Researcher: The target is a bacterial antibiotic biosynthesis monooxygenase: MIARHWRGWTTPENADAYESLLLTHILPGIEKIEGHCGGYLLRKDEPSEVEFIVLNLFDSLDAVKRFAGPDYSVALFEPEALALLSRVETAASHYEVRRAGSSDPDGK

The starting binder is a nanobody: QLQLVESGGGLVQAGGSLRLSCTASGSDFLMGWFRQGPGKEREFVAYIIVKSGSTYYADSVKGRFTISRDNAKNTLYLQMNSLKSEDTAVYYCAAIGYKPESPLVWGKGTRVTVSS

Predicted starting complex, target first:
């Protein structure tokens, strides 16, 4: 299982619009990729910037490549997201998942 | 530090053509054009991934506008053909550099007015 980790930042004014774009458009599109296993959207509000972490889990590197293409470390951008972002990572980081646990009684 | 300087805006009749230019510092990952019409939010027009040359267009300009880049001059172009009154806007150049955590950098904009 491979975790793909990406960071982006917005101004405080754009943060809610960007989060809405992620939840309603961008992330649903990624979740349709064969081999997508789950993910997290994390948000940290700071006085001058709002940080977002997009963490997606894939069952294999081949699944990551189905999403991101053969040069899979290069970040992908929805055009509407570019209008909202103030700063971006130009590459996504990839990690091998060694353990995944759940403590949530409702979780799987 | 990226600096973006747009040029080529002006007044043109409907059906006419303009070519916008944007000069950058040259270490770009992505460059693009956005526009803001009167009383509207800024909207995407086109972008190019500098290394691959891959291009992306808004549906409203597809087939009429062409984005390109002269790598030797570090200059981004937007060729705008078959202009319509709804293309009237301030056009902004945007760029993302190759730094791991790169700001989106915006030009000051160039005005395009399409008269009927």
């Amino acid at each position: 299982m491979i975790a793909r980790h990406w960071r982006g930042w917005t101004t405080p004014e754009n943060a809610d619009a960007y989060e809405s774009l992620l939840l309603t458009h961008i992330l649903p599109g990624i979740e349709k990729i064969e081999g997508h296993c789950g993910g997290y959207l994390l948000r940290k509000d700071e006085p001058s910037e709002v940080e977002f972490i997009v963490l997606n889990l894939f069952d294999s590197l081949d699944a990551v490549k189905r999403f991101a293409g053969p040069d899979y470390s290069v970040a992908l951008f929805e055009p509407e997201a570019l209008a909202l972002l103030s700063r971006v990572e130009t590459a996504a980081s990839h990690y091998e998942v060694r353990r995944a646990g759940s403590s949530d009684p409702d979780g799987k | 530090q990226l600096q973006l300087v747009e040029s080529g805006g002006g007044l043109v009749q409907a059906g006419g053509s303009l070519r916008l230019s944007c000069t950058a510092s040259g270490s770009d990952f992505l460059m693009g054009w956005f526009r803001q019409g009167p009383g509207k939010e800024r909207e995407f027009v086109a972008y190019i991934i500098v290394k691959s040359g891959s291009t992306y267009y808004a549906d409203s300009v597809k087939g009429r506008f062409t984005i390109s880049r002269d790598n030797a001059k570090n200059t981004l172009y937007l060729q705008m053909n078959s202009l319509k009154s709804e293309d009237t806007a301030v056009y902004y150049c945007a760029a993302i550099g190759y730094k791991p955590e790169s700001p989106l950098v915006w030009g000051k904009g160039t005005r395009v007015t399409v008269s009927s």

Where do they meet?

Modeller: The structures and binding outcomes here are all computed, not measured. Numbering runs sequentially along each chain, without an antibody scheme. The site centres on target residues 74 to 90, including a helix bearing Leu82 and a strand from Ser86 to Glu89. The nanobody's framework covers the helix, while its third binding loop, CDR3, follows the strand.

Researcher: Take proline 100 to lysine with glutamate 101 to tyrosine. This mutant and the starting nanobody bind about equally: true or false?

Modeller: True, as predicted, so the start remains the current lead. Pro100's backbone hydrogen bond to target Thr90 goes, as do Glu101's salt bridges to target Arg7 and Arg87. Tyr101 rests against target Trp9 and Glu89, and removing the negative charge beside Glu89 may offset the losses.

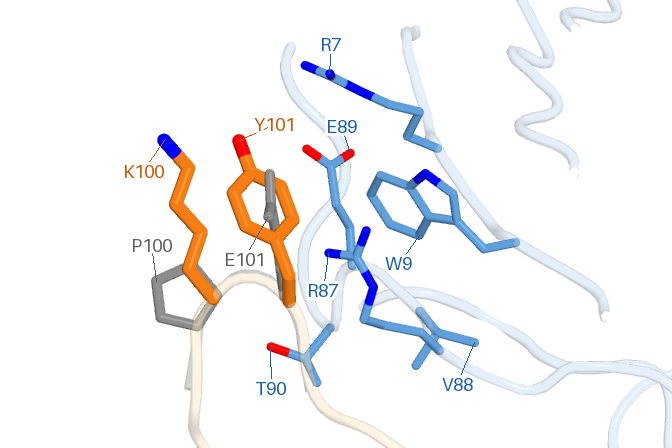
Proline 100 to lysine and glutamate 101 to tyrosine, with old side chains gray, new ones orange, and target Arg7, Trp9, Arg87, Glu89 and Thr90 blue. These views use one predicted model apiece and draw its polar contacts as dashes; a bond that most other predictions lack is treated as absent in the text.

Researcher: Does isoleucine 96 to tryptophan reduce the binder's hold?

Modeller: Yes, the predicted hold is greatly reduced. Ile96, in CDR3, sits against target Val88, whereas the mutant cannot be placed reliably. The double ring is probably too bulky there.

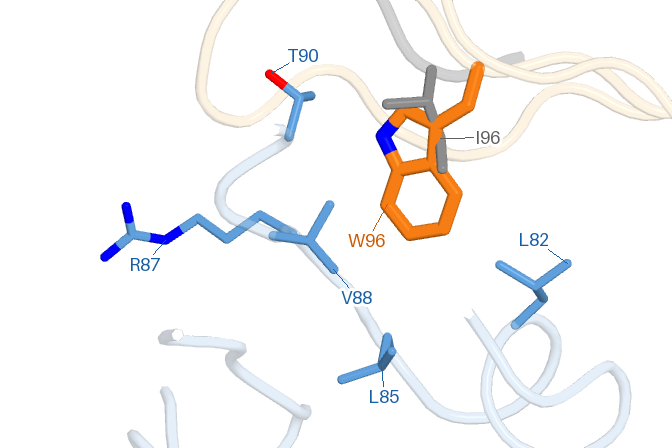
Isoleucine 96 to tryptophan, with target Leu82, Leu85 and Val88.

Researcher: Would leucine 104 to asparagine tighten or loosen the grip?

Modeller: Loosen it sharply, in the prediction. Leu104 nestles among target Leu82, Leu85 and Val88, and its backbone bonds to that of Ser86. The mutant has no dependable placement, but a polar amide would plausibly suit that greasy patch poorly.

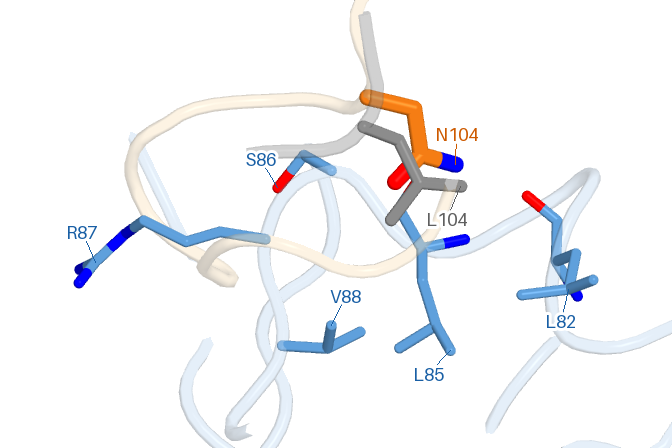
Leucine 104 to asparagine, overlaid on the earlier design's pose, with target Leu82, Leu85 and Val88.

Researcher: Leucine 30 to serine with leucine 104 to methionine leaves binding about equal. True or false?

Modeller: False; predicted binding is far worse. Both leucines, the first in CDR1, touch target Leu82 in the current lead, and the mutant's contacts are uncertain. Poorer hydrophobic packing may be responsible, though neither mutation can be blamed alone.

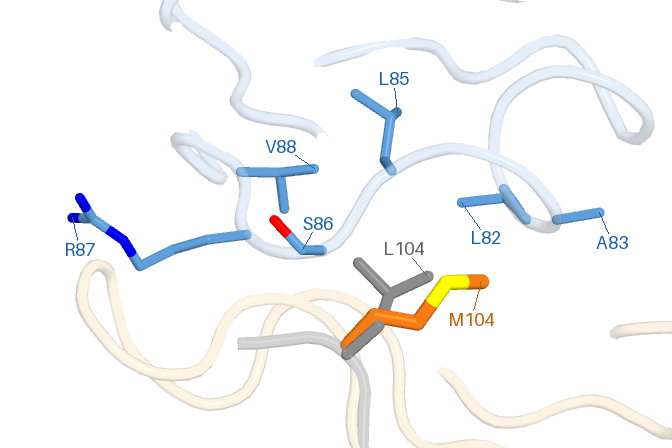
Leucine 104 to methionine, overlaid on the earlier design's pose, with target Leu82, Leu85 and Val88.

Researcher: Does leucine 30 to arginine weaken the hold?

Modeller: Yes, the computed hold is much weaker. Leu30 meets target Leu82, and with arginine no trustworthy arrangement emerges. A long, charged side chain may be hard to accommodate beside that nonpolar surface.

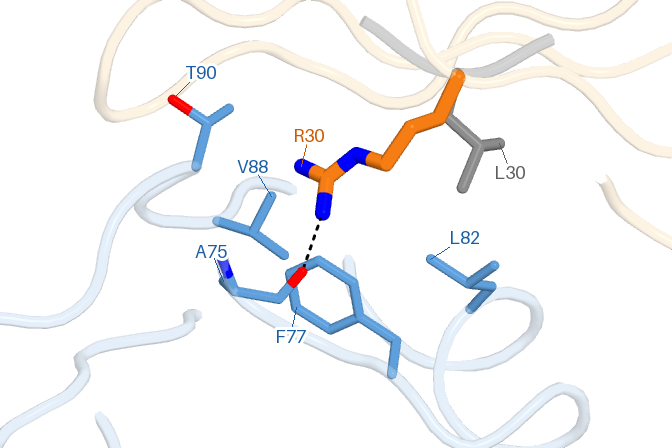
Leucine 30 to arginine, with target Phe77, Leu82 and Val88.

Researcher: Would isoleucine 96 to leucine make the grip tighter or looser?

Modeller: Much looser, as modelled. The mutant's position is too uncertain to tell whether contact with target Val88 survives. Leucine matches isoleucine in size and greasiness, so the branching pattern seems to matter.

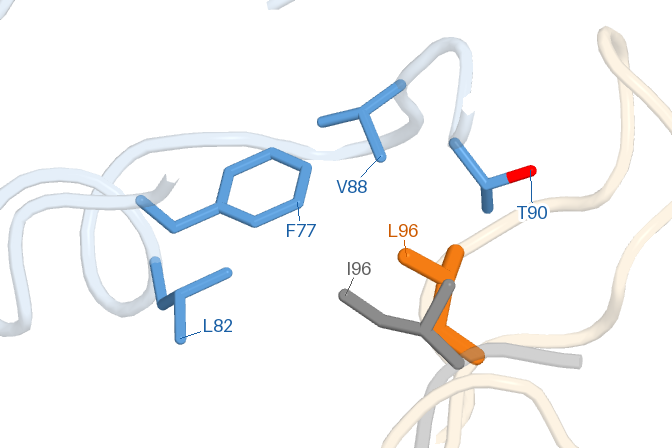
Isoleucine 96 to leucine, with target Phe77, Leu82 and Val88.

Researcher: True or false: the serine 102 to threonine mutant binds about as well as the current lead?

Modeller: False; it is predicted to bind worse. Ser102 pairs backbone to backbone with target Val88, while the mutant's placement is unresolved. Threonine's extra methyl group may hinder that close approach.

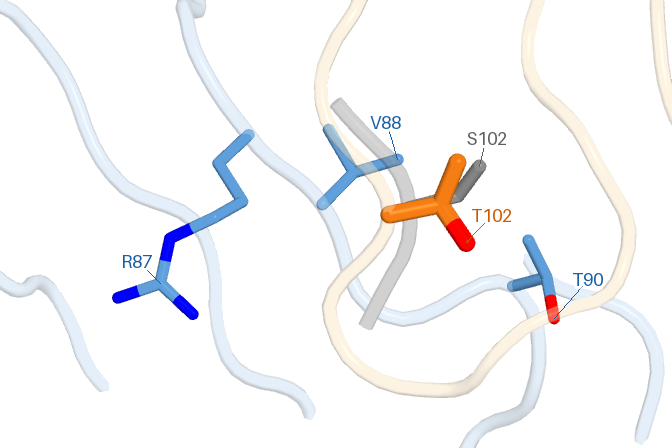
Serine 102 to threonine, with target Arg87, Val88 and Thr90.

Researcher: Does tyrosine 98 to serine with leucine 104 to phenylalanine lessen the hold?

Modeller: Yes, the expected hold is reduced. Tyr98 only grazes target Thr90, whereas Leu104 occupies the hydrophobic patch. A ring might fit poorly there, but the mutant's structure is unreliable and the two effects cannot be separated.

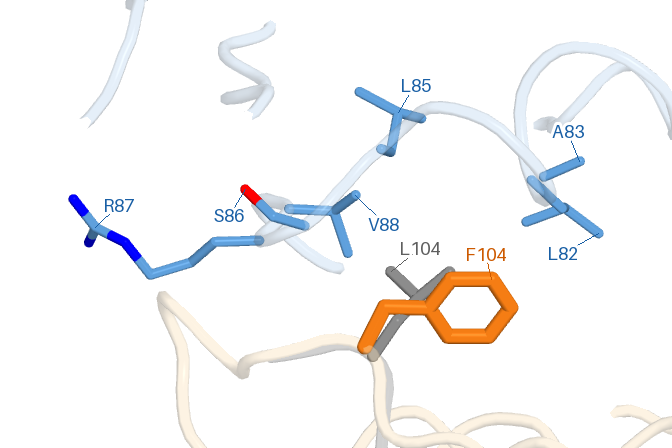
Leucine 104 to phenylalanine, with target Leu82, Leu85 and Val88.

Researcher: Would tyrosine 47 to phenylalanine tighten or loosen the grip?

Modeller: Likely neither, by the prediction, so the start is still the current lead. This residue, just before CDR2, loses its hydrogen bond to the backbone of target Phe77, but its ring stays against Leu82 and also meets Pro79. The hydroxyl appears dispensable.

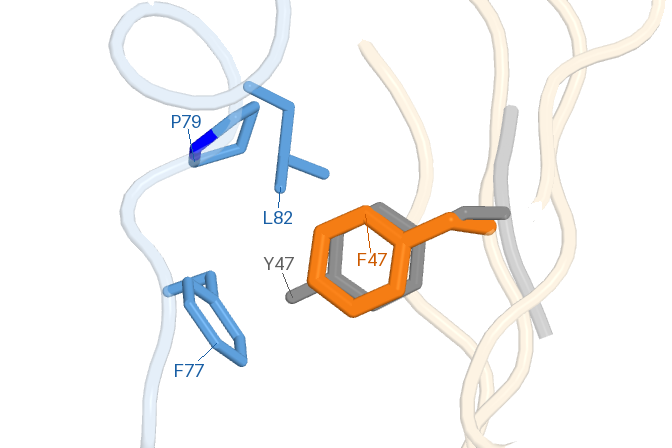
Tyrosine 47 to phenylalanine, with target Phe77, Pro79 and Leu82.

Researcher: Isoleucine 49 to tyrosine leaves binding much the same. True or false?

Modeller: False; predicted binding is far better, and this mutant becomes the current lead. Ile49, in CDR2, has no consistent contact. Tyr49 reaches target Val74 and hydrogen-bonds to the backbone of Ala75 and Phe77. Anchoring this target loop apparently outweighs the lost contact between binder Leu30 and target Leu82.

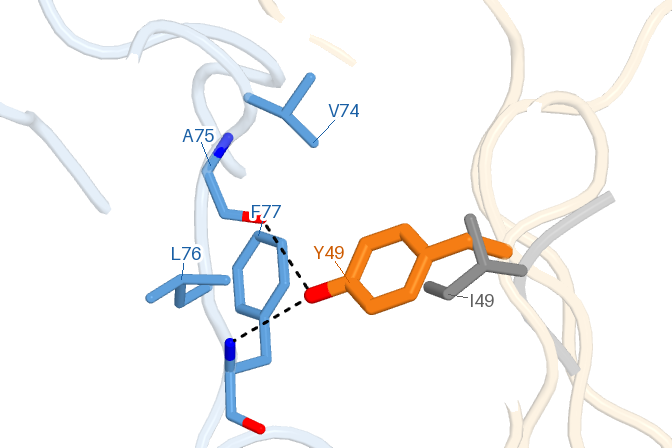
Isoleucine 49 to tyrosine, with target Val74, Ala75, Leu76 and Phe77.

Researcher: Does proline 103 to asparagine reduce the hold?

Modeller: No, the modelled hold becomes firmer, and Asn103 joins Tyr49 in the current lead. Old and new residues alike only brush target Ser86 and Arg87, so the contacts do not explain the gain.

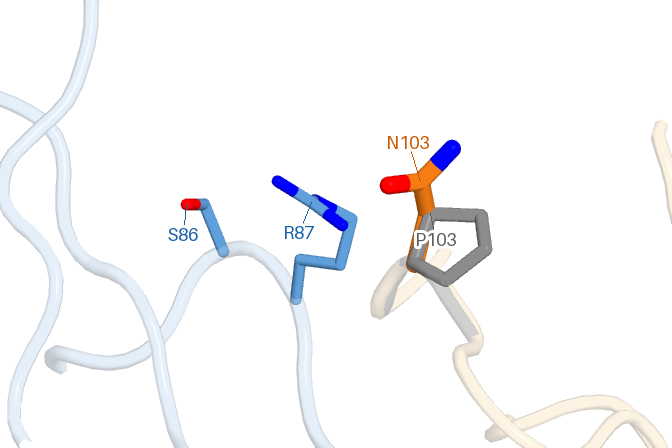
Proline 103 to asparagine, with target Ser86 and Arg87.

Researcher: Would glycine 97 to glutamate with serine 102 to glycine tighten or loosen the grip?

Modeller: Tighten it greatly, in the prediction, and both are carried forward. Their contacts are unchanged: position 97 skims target Thr90, and 102 keeps its backbone bond to Val88. Glycine might let CDR3 settle more easily along the strand, but neither mutation can take sole credit.

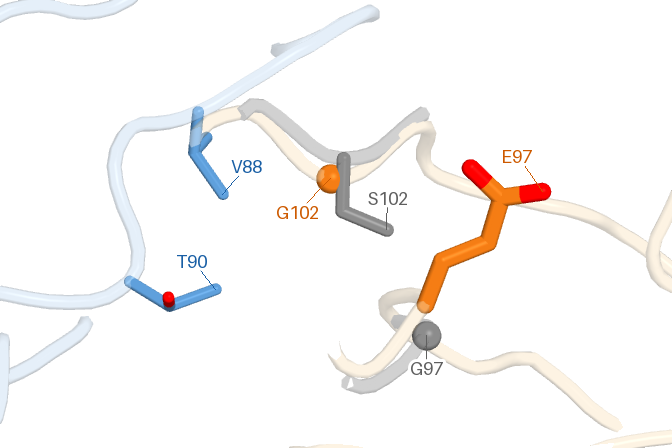
Glycine 97 to glutamate and serine 102 to glycine, with target Val88 and Thr90.

Researcher: True or false: the proline 100 to arginine mutant and the current lead bind about equally?

Modeller: True, as computed, and Pro100 stays. The backbone bond to target Thr90 persists, although binder Tyr49 loses touch with target Val74. Together with the earlier lysine mutant, this suggests the side chain at 100 matters little.

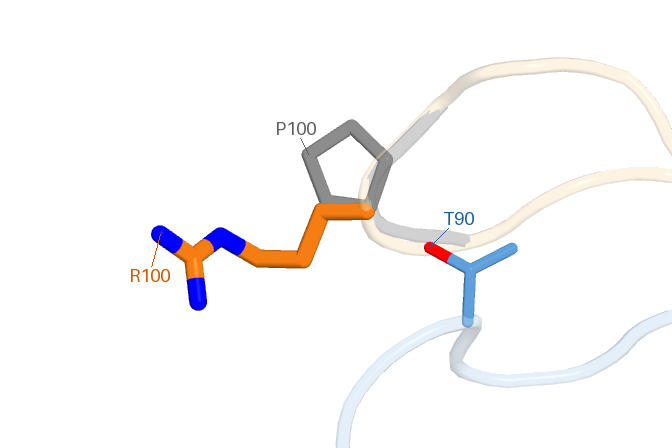
Proline 100 to arginine, with target Thr90.

Researcher: Does leucine 104 to proline weaken the hold?

Modeller: Yes, the predicted hold falls steeply. Proline still touches target Leu85 and Ser86 but gives up Leu82 and Val88, along with the backbone bond to Ser86, for which it has no amide hydrogen to donate. A new contact between binder Leu30 and target Phe77 evidently cannot compensate.

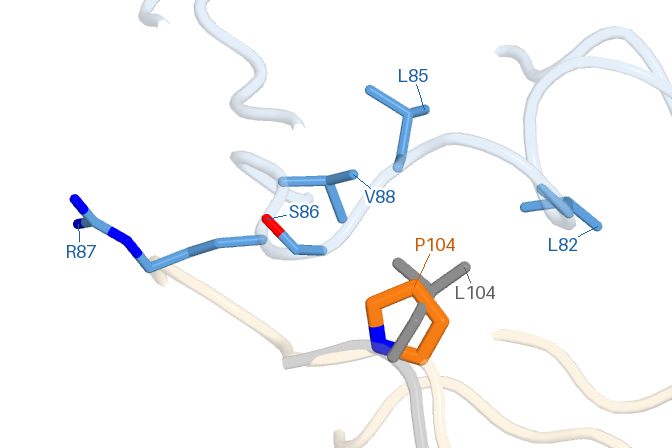
Leucine 104 to proline, with target Leu82, Leu85, Ser86 and Val88.

Researcher: Would glycine 102 to glutamine make the grip tighter or looser?

Modeller: Far looser, as modelled. The backbone bond to target Val88 remains and binder Phe34 gains target Ala83, but binder Ile96 and Leu104 lose the packing they have in the current lead against target Phe77 and Ser86, respectively. As with threonine, added bulk may displace the loop.

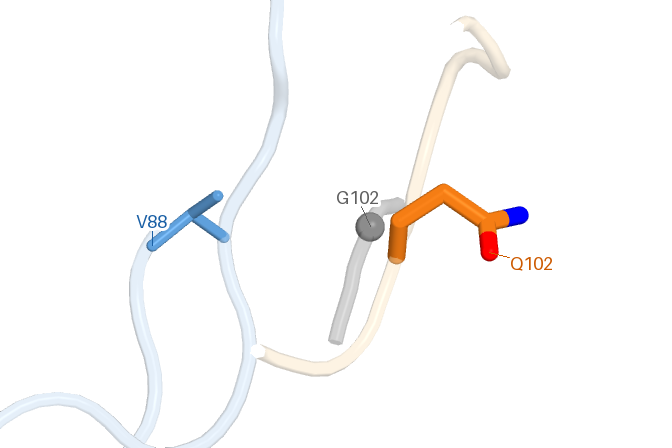
Glycine 102 to glutamine, with target Val88.

Researcher: Tyrosine 49 to phenylalanine with glycine 102 to aspartate leaves binding about equal. True or false?

Modeller: False; expected binding is far worse. Phe49 keeps target Val74 but loses the current lead's contact with Leu76 and hydrogen bond to Phe77. Asp102 loses the backbone bond to target Val88, and binder Asn103 now bonds there and leans on Arg87. Binder Lys99 and Pro100 lose their bonds to target Thr90, and Glu101 its salt bridge to Arg7. CDR3 seems to slip along the strand, though each mutation's share is unknown.

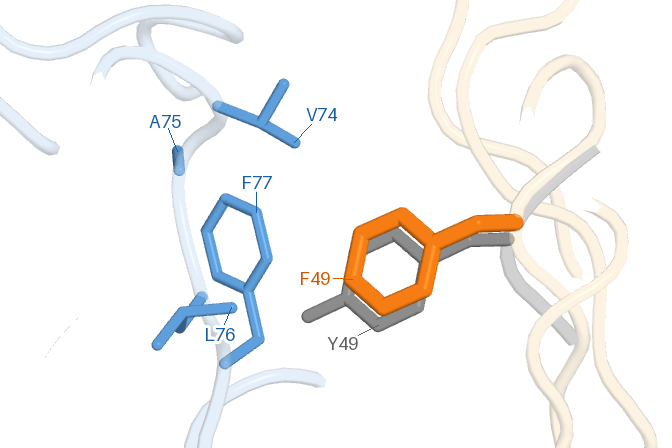
Tyrosine 49 to phenylalanine, with target Val74, Ala75, Leu76 and Phe77.

Researcher: Does isoleucine 96 to tyrosine lessen the hold?

Modeller: Yes, the computed hold is far weaker. Ile96 touches target Phe77 and Val88. Tyr96 lies against Leu82, Leu85 and Val88, hydrogen-bonding to the backbone of both leucines, while binder Leu104 loses all three. The ring seems to evict Leu104, at a cost that added contacts from binder Leu30 and Glu101 do not repay.

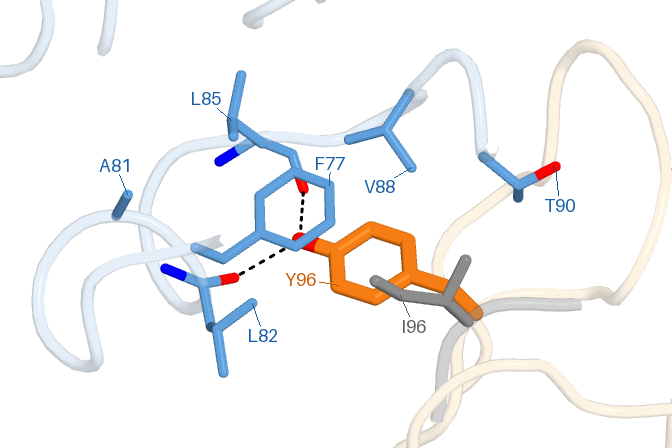
Isoleucine 96 to tyrosine, with target Phe77, Leu82, Leu85 and Val88.

Researcher: Would phenylalanine 29 to tyrosine with leucine 30 to glycine tighten or loosen the grip?

Modeller: Loosen it greatly, by the prediction. Tyr29 keeps target Val74, Phe77 and Thr90 and adds a hydrogen bond to Ala75's backbone, while Gly30 loses leucine's faint contacts. Binder Tyr47 loses its bond to target Phe77 and its contact with Pro79, and Tyr49 leaves target Val74. Binder Phe34 gains target Ala83, and binder Lys51 a salt bridge to Asp71. Either mutation might shift the binder into a poorer fit.

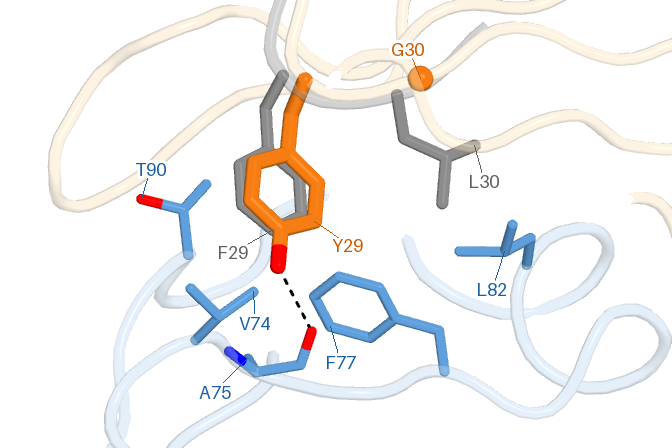
Phenylalanine 29 to tyrosine and leucine 30 to glycine, with target Val74, Ala75, Phe77, Leu82 and Thr90.

Researcher: Which design ranks best overall?

Modeller: The one combining isoleucine 49 to tyrosine, glycine 97 to glutamate, serine 102 to glycine and proline 103 to asparagine. It is predicted to bind far better than the start, with a confidently modelled interface.

Its sequence is: QLQLVESGGGLVQAGGSLRLSCTASGSDFLMGWFRQGPGKEREFVAYIYVKSGSTYYADSVKGRFTISRDNAKNTLYLQMNSLKSEDTAVYYCAAIEYKPEGNLVWGKGTRVTVSS

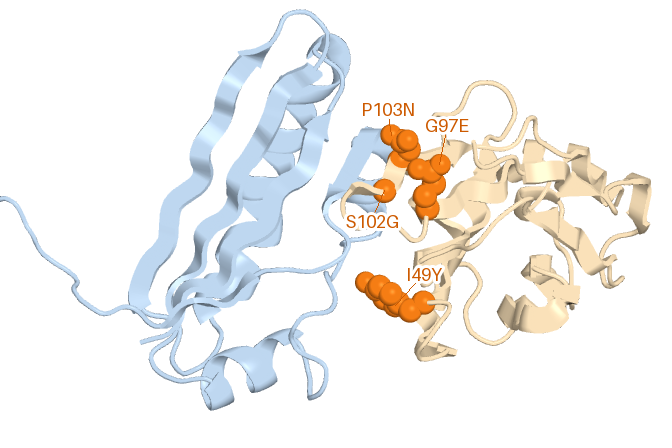
The whole final complex, with the target pale blue, the binder pale orange, and side chains that differ from the start as orange spheres.

Researcher: What does this target want from a binder?

Modeller: The predictions favor aromatic cover for the target's loop and helix from Val74 to Ala83, supplied by binder Phe29, Phe34, Phe44, Trp106 and either tyrosine or phenylalanine at 47. At 49 they favor tyrosine, which reaches the loop's backbone. Around target Val88 they favor precisely shaped aliphatic side chains, Ile96 and Leu104.

Along the target strand, they favor backbone bonds from CDR3 to Ser86, Val88 and Thr90, with a very small residue at 102 and asparagine over proline at 103. The best design has Gly102 together with Glu97. Position 100 is tolerant, and Glu101's salt bridges appear replaceable, at least alongside Lys100.

They argue against leucine or large rings at 96, asparagine or proline at 104, added bulk at 102 and arginine at 30, and against new hydrogen bonds that come at the expense of existing packing.